The target is a DUF937 domain-containing protein from a Chloroflexota bacterium.

Target sequence: MFPFDQNNPQMYEQYAQAYQSGDHSGLDHNQLLDHVTQFMQYAPPGMQSGVLQQVFAQMGPQQRATFAQQAPAEYPMNGNDPQQMAQSFQQMGQQRPDLLGQLLGPGGLMSSPMAKMALTSIAGLAAGQMLQRR

Starting binder: SEEEEDDFLRRFSDANNRLVEANARGGGENDPDFVRAKEELKALDKELEEKIKAGKKFSPRFKSEMKIELLLLFLNMILILIRASQ

The predicted pose of the binder on its target:
Amino acid sequence: MFPFDQNNPQMYEQYAQAYQSGDHSGLDHNQLLDHVTQFMQYAPPGMQSGVLQQVFAQMGPQQRATFAQQAPAEYPMNGNDPQQMAQSFQQMGQQRPDLLGQLLGPGGLMSSPMAKMALTSIAGLAAGQMLQRR
Amino acid sequence: SEEEEDDFLRRFSDANNRLVEANARGGGENDPDFVRAKEELKALDKELEEKIKAGKKFSPRFKSEMKIELLLLFLNMILILIRASQ
Repeated sequence: MFPFDQNNPQMYEQYAQAYQSGDHSGLDHNQLLDHVTQFMQYAPPGMQSGVLQQVFAQMGPQQRATFAQQAPAEYPMNGNDPQQMAQSFQQMGQQRPDLLGQLLGPGGLMSSPMAKMALTSIAGLAAGQMLQRR
Repeated sequence: SEEEEDDFLRRFSDANNRLVEANARGGGENDPDFVRAKEELKALDKELEEKIKAGKKFSPRFKSEMKIELLLLFLNMILILIRASQ
């Protein structure tokens, strides 16, 4: 179950506005962490890859090329194609959704204030996808 | 200052790349290069947090580039976990 579907359109708007403005000071870190984890584990595959496409598209060509060279051989990625990278990454993530809990759990790198910027970006892009579909 | 922002971004990007490179060698937490890269990233996070607490302002370019570096770290960590589970 994805929490963005639980009749909370105000939350979608809050995340989208925080992403667009860059002001995430009013967002609760633990709630962000929970929502991003649920998005990455349970959101529809097309929505997951749509958000990932926007993330990869924001990167520079060298950043994408370096990331693509690290991809496992089973999930090849083309650093010149953010949509293909997103689809491969989403398929790779479907194999181990439990690993997102490990990454985002207490004491990890993503539990820090610095990580809030990345979590806000993912949540805001996901919320934007949800608002456009509705 | 621009010099301080550029130095921070360079150190963050270098640590991010070292983490990925060390993981490619397969030792994980048993690899001292992997552990060192993780510790550098934690130290950079603490440094940034202290500057934010002191009220330091950051340029729009720094905010934009840090956002991208943090998204890369997020994706790199997922790759690291997936490869470790293989």

All structures and outcomes here come from a prediction model rather than from measurement, and may not reflect real binding.

Problem: Which label fits the predicted effect of the binder edit K38W: beneficial, detrimental or neutral?

Solution: Detrimental, and strongly so. K38, in the binder's second helix, only grazes target L109, yet with tryptophan there the model cannot place the binder reliably. The bulky ring may crowd this edge, though so faint a contact explains little. The starting binder remains the best design so far.

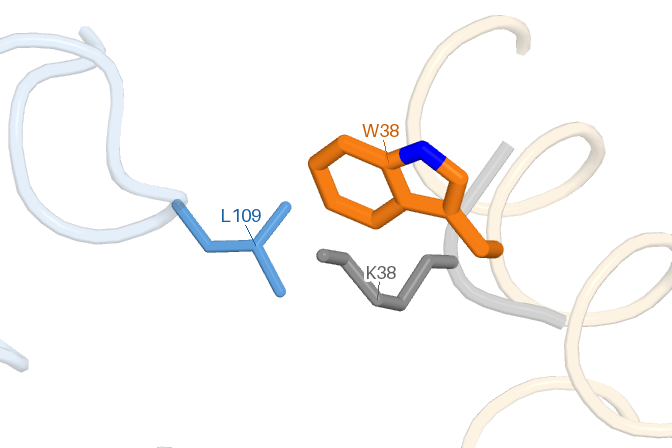
K38W overlaid on the earlier pose near target L109, with the old side chain gray, the new one orange and the target blue. Dashes in these pictures mark polar contacts in a single prediction; the text follows the consensus of the predictions, so the two can differ.

Problem: Is I82A expected to make a better or a worse binder?

Solution: A far worse one. I82, late in the binder's third helix, rests against target M92 and L99. Alanine leaves no dependable binding arrangement, probably because its methyl group cannot cover that hydrophobic patch. I82 stays.

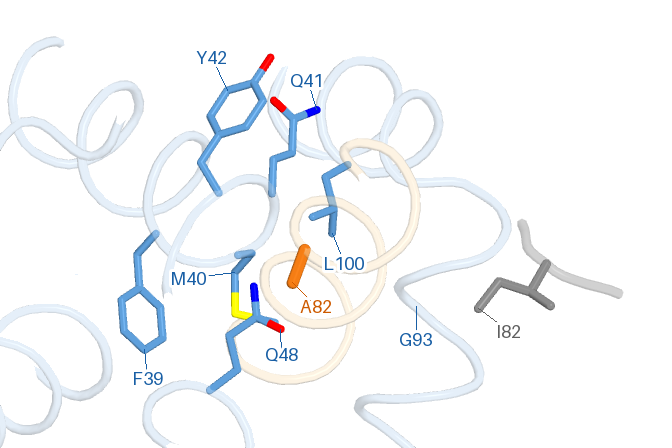
I82A overlaid on the earlier pose, with target residues including F39, M40, G93 and L100.

Problem: Hypothetically, would L70A make predicted binding worse or better?

Solution: Better. In the binder's third helix, leucine and alanine both reach target M114 and M117. Elsewhere, binder K67 gains a hydrogen bond to the backbone of target Y19, and binder V20 and F74 meet target T66 and L100, respectively, while a few other contacts lapse. The smaller side chain may let the helix settle more comfortably. L70A is carried forward.

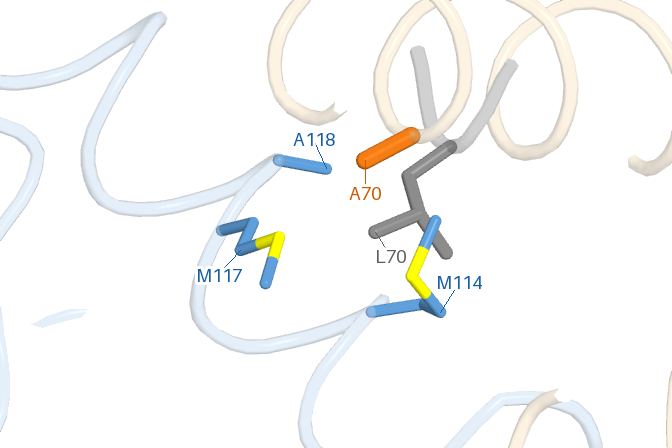
L70A beside target M114, M117 and A118.

Problem: Does E49A weaken predicted binding?

Solution: No, it looks essentially unaffected. Position 49, in the binder's second helix, touches target P113 with either side chain, suggesting that the charge is dispensable. Binder I68 loses its contact with target M59 at no evident cost. The best design so far keeps E49.

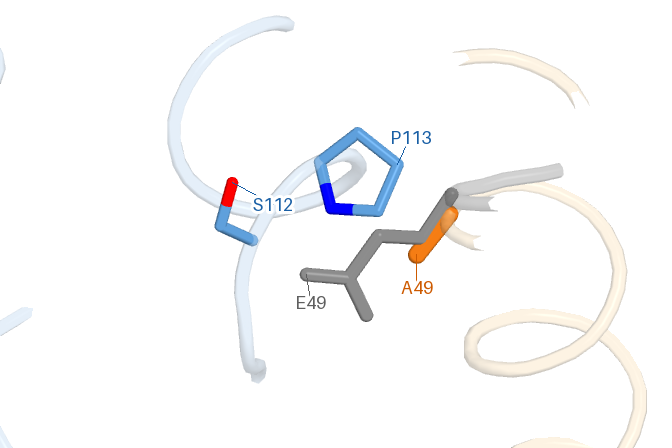
E49A beside target S112 and P113.

Problem: Will V20A let the binder engage the target more strongly in the model?

Solution: Yes, much more strongly. V20, in the binder's first helix, lies against target T66 and Q70. Alanine retains only Q70, but its neighbors join in: binder N17 hydrogen-bonds to target T66, binder N23 meets target Q70, and binder A24 meets target Q69. Although some third-helix contacts fade, removing valine's branches appears to let the first helix approach more closely. V20A joins L70A in the best design so far.

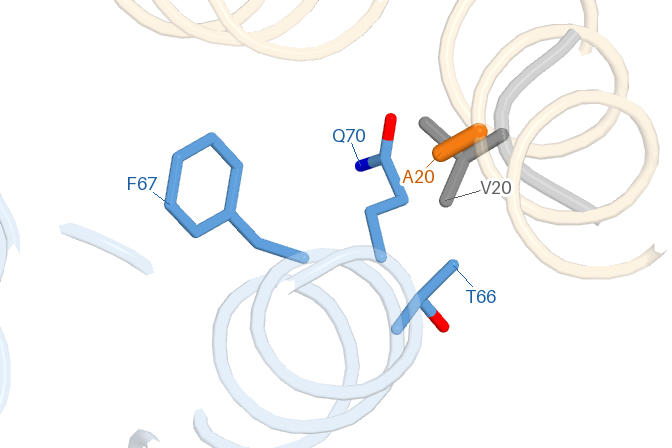
V20A beside target T66, F67 and Q70.

Problem: Is the computed effect of M77L beneficial, detrimental or neutral?

Solution: Neutral. Leucine in the binder's third helix preserves methionine's contacts with target L103 and L109 and adds M110. Meanwhile, binder D45 switches a hydrogen bond from target S112 to S111, and binder I52 leaves target P113. Either hydrophobic side chain seems to serve, and M77 stays.

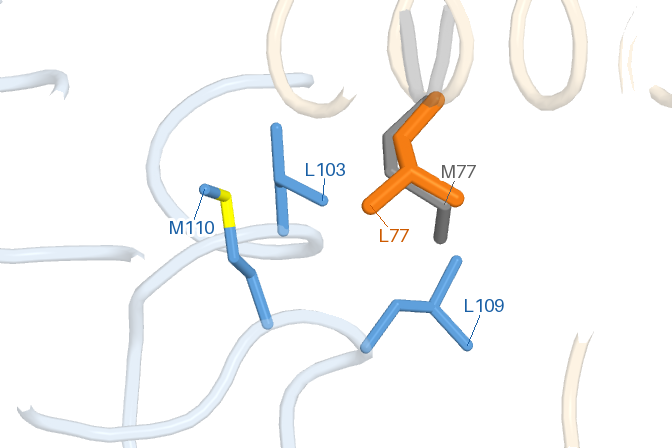
M77L beside target L103, L109 and M110.

Problem: Would you expect F12L to yield a better or a worse binder in the model?

Solution: Neither; it stays comparable. Both side chains reach from the binder's first helix to target M114, which also gains contacts with binder L48, M66 and A70. An aromatic ring appears unnecessary for covering this methionine. The edit is not kept.

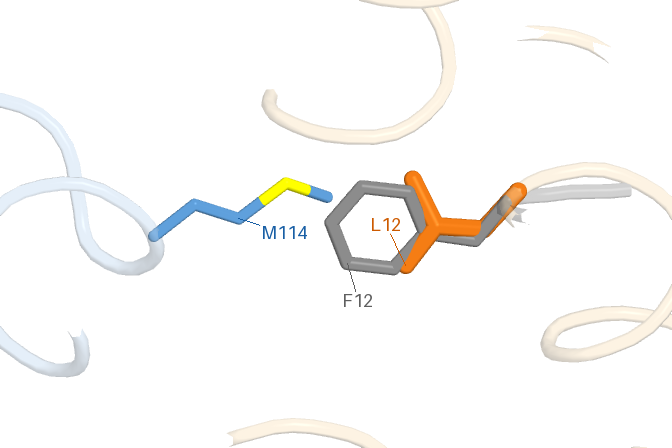
F12L beside target M114.

Problem: Would N23H make modelled binding worse or better?

Solution: Neither. Like asparagine, histidine in the binder's first helix lies against target Q70 and hydrogen-bonds to it, which plausibly explains the tie. Binder N17 loses its bond to target T66, and binder A20 its contact with target Q70, without an apparent penalty. N23 remains.

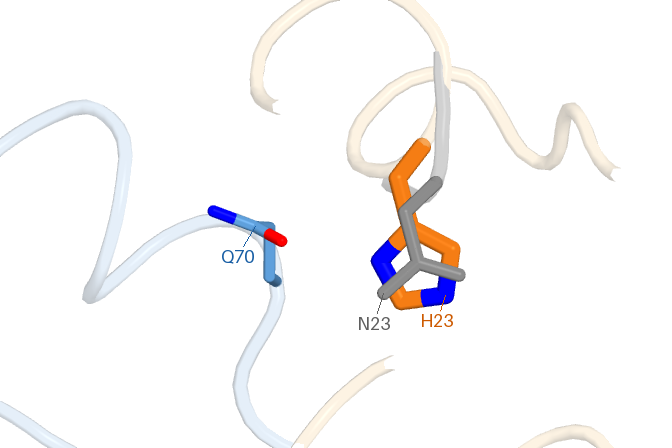
N23H beside target Q70.

Problem: Does F8P weaken computed binding?

Solution: Yes, severely. F8, in the binder's first helix, helps cover target M114, and with proline the model finds no convincing complex. Proline removes the aromatic ring and also a backbone hydrogen-bond donor, so lost packing, a distorted helix or both could be responsible. F8 stays.

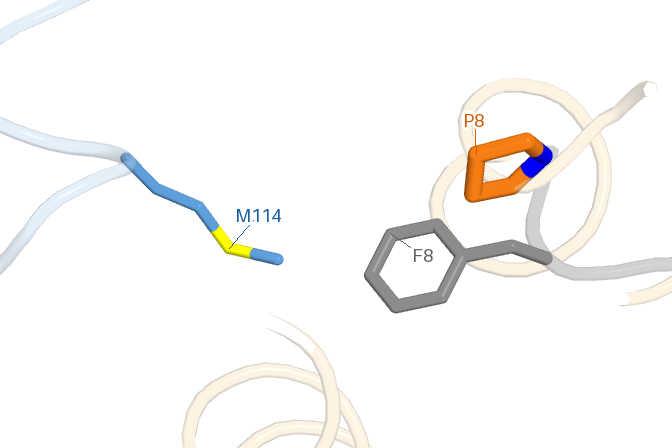
F8P overlaid on the earlier pose near target M114.

Problem: Is D45I predicted to let the binder engage the target more strongly?

Solution: No, far less strongly. D45, in the binder's second helix, hydrogen-bonds to target S112 and to the backbone of target M114, against which it also rests. Aspartate suits such a spot at the start of a target helix, where backbone NH groups are typically exposed. Isoleucine's side chain cannot accept hydrogen bonds, the likely reason the binder's placement becomes uncertain. The edit is dropped.

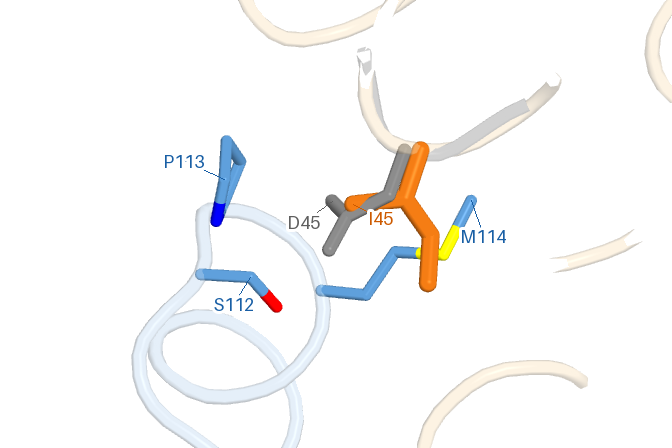
D45I overlaid on the earlier pose near target S112, P113 and M114.

Problem: Which label suits the modelled effect of D45Y: beneficial, detrimental or neutral?

Solution: Detrimental, again by a wide margin, with no trustworthy complex. Tyrosine can hydrogen-bond, but its hydroxyl sits beyond a large ring, presumably too far out to replace aspartate's bonds to target S112 and M114. Both replacements suggest a need for a compact acceptor, and D45 stays.

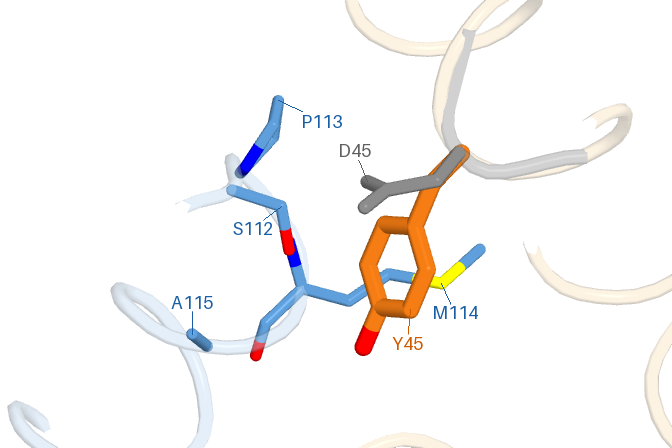
D45Y overlaid on the earlier pose near target S112, P113, M114 and A115.

Problem: Does the model see E49P as making a better or a worse binder?

Solution: A much worse one. The binder shifts, position 49 no longer holds target P113, and binder L48 and I52 lose that residue too, with L48 also leaving target M117. Since alanine is tolerated here, proline's disruption of the second helix is a likelier cause than the missing charge. E49 remains.

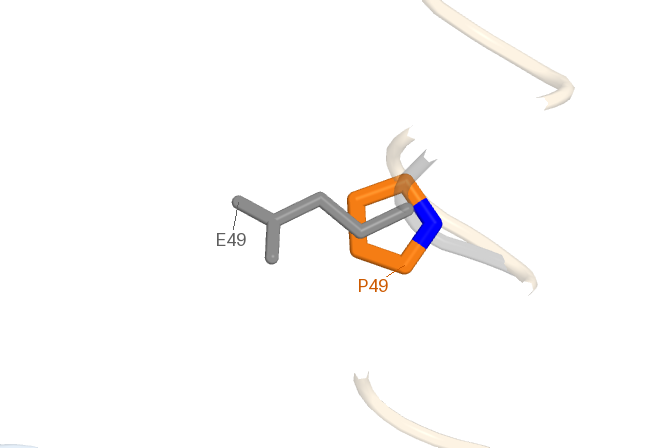
E49P with the old binder overlaid on the new pose, and no target residue close enough to draw.

Problem: Hypothetically, would R10S leave predicted binding worse or better?

Solution: Neither. This position in the binder's first helix makes no lasting contact with the target as arginine or serine, so the interface probably has little to gain or lose. The best design so far is unchanged.

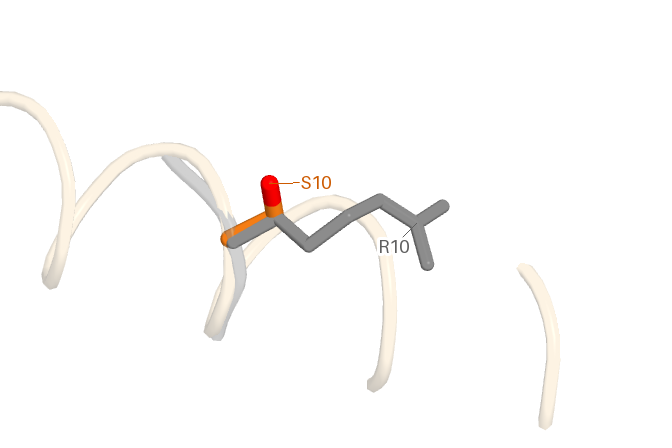
R10S, with no target residue close enough to draw.

Problem: Is N23D expected to weaken binding?

Solution: Yes. Aspartate only brushes target Q70, losing asparagine's hydrogen bond. Binder A24 also leaves target Q69 and Q70, and binder N17 loses target T66, while binder I78 regains target L99. Asparagine and histidine can both donate a hydrogen bond, whereas charged aspartate cannot, which may explain the difference. N23 stays.

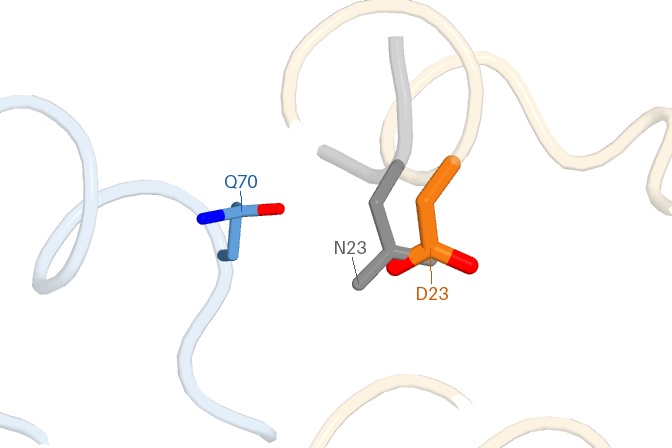
N23D beside target Q70.

Problem: Will L41K make the binder engage the target more strongly in the prediction?

Solution: No, far less strongly. L41, in the binder's second helix, has only a marginal contact with target M114, yet lysine leaves the model unsure where the binder sits. That contact hardly explains the loss; a charge here might disturb the binder's own packing. L41 is retained.

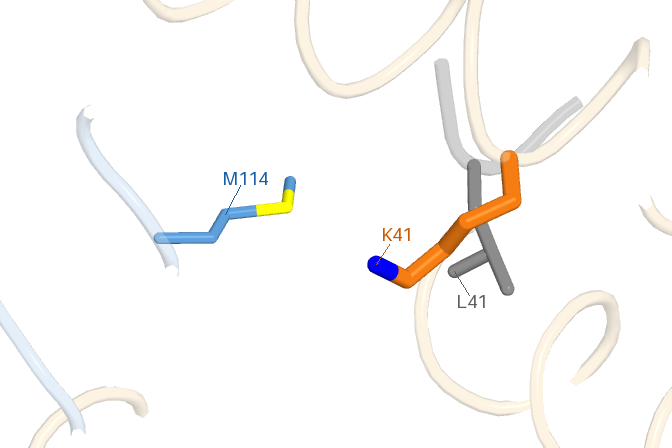
L41K overlaid on the earlier pose near target M114.

Problem: Is the predicted effect of I78F beneficial, detrimental or neutral?

Solution: Beneficial. In the best design so far, I78 in the binder's third helix reaches only target F89. Phenylalanine adds target M92, G93, L99, L100 and L103, apparently filling a roomy hydrophobic pocket. Binder L72, L81 and I82 gain target F67, Q102 and P72, respectively, although binder N17 loses its bond to target T66. I78F is kept.

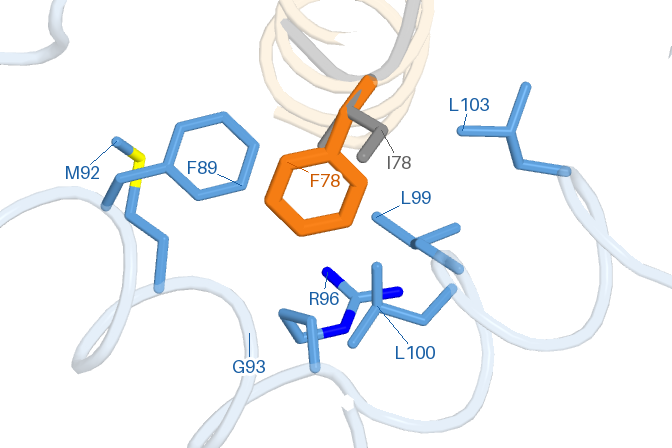
I78F among target F89, M92, G93, R96, L99, L100 and L103.

The overall best design carries V20A/L70A/I78F and is predicted to bind far better than the starting binder, with a confidently modelled interface.

Final binder: SEEEEDDFLRRFSDANNRLAEANARGGGENDPDFVRAKEELKALDKELEEKIKAGKKFSPRFKSEMKIEALLLFLNMFLILIRASQ

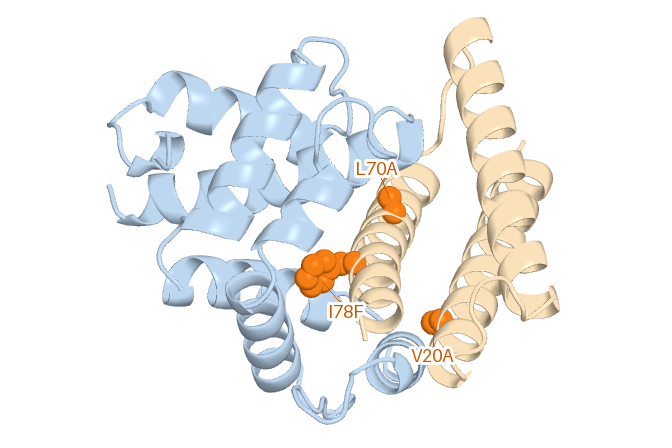
The final complex, with the target pale blue, the binder pale orange and the side chains changed from the start as orange spheres.

For this target, the predictions favor a hydrophobic third helix. Binder L71, L72, F74, L75 and L79 line the interface, though no edit tests them. Binder position 78 benefits from an aromatic ring near target F89 and L100, position 82 wants more bulk than alanine against target M92 and L99, and position 77 accepts methionine or leucine. Smaller is favored at binder positions 20 and 70, where alanine beats valine and leucine.

Among polar contacts, the predictions favor binder D45 beside target S112 and the M114 backbone, and asparagine or histidine at binder position 23 for target Q70. Binder F8, with phenylalanine or leucine at position 12, covers target M114. The changes to avoid in the binder are proline at 8 or 49, isoleucine or tyrosine at 45, aspartate at 23, tryptophan at 38 and lysine at 41, even though the last two positions scarcely contact the target.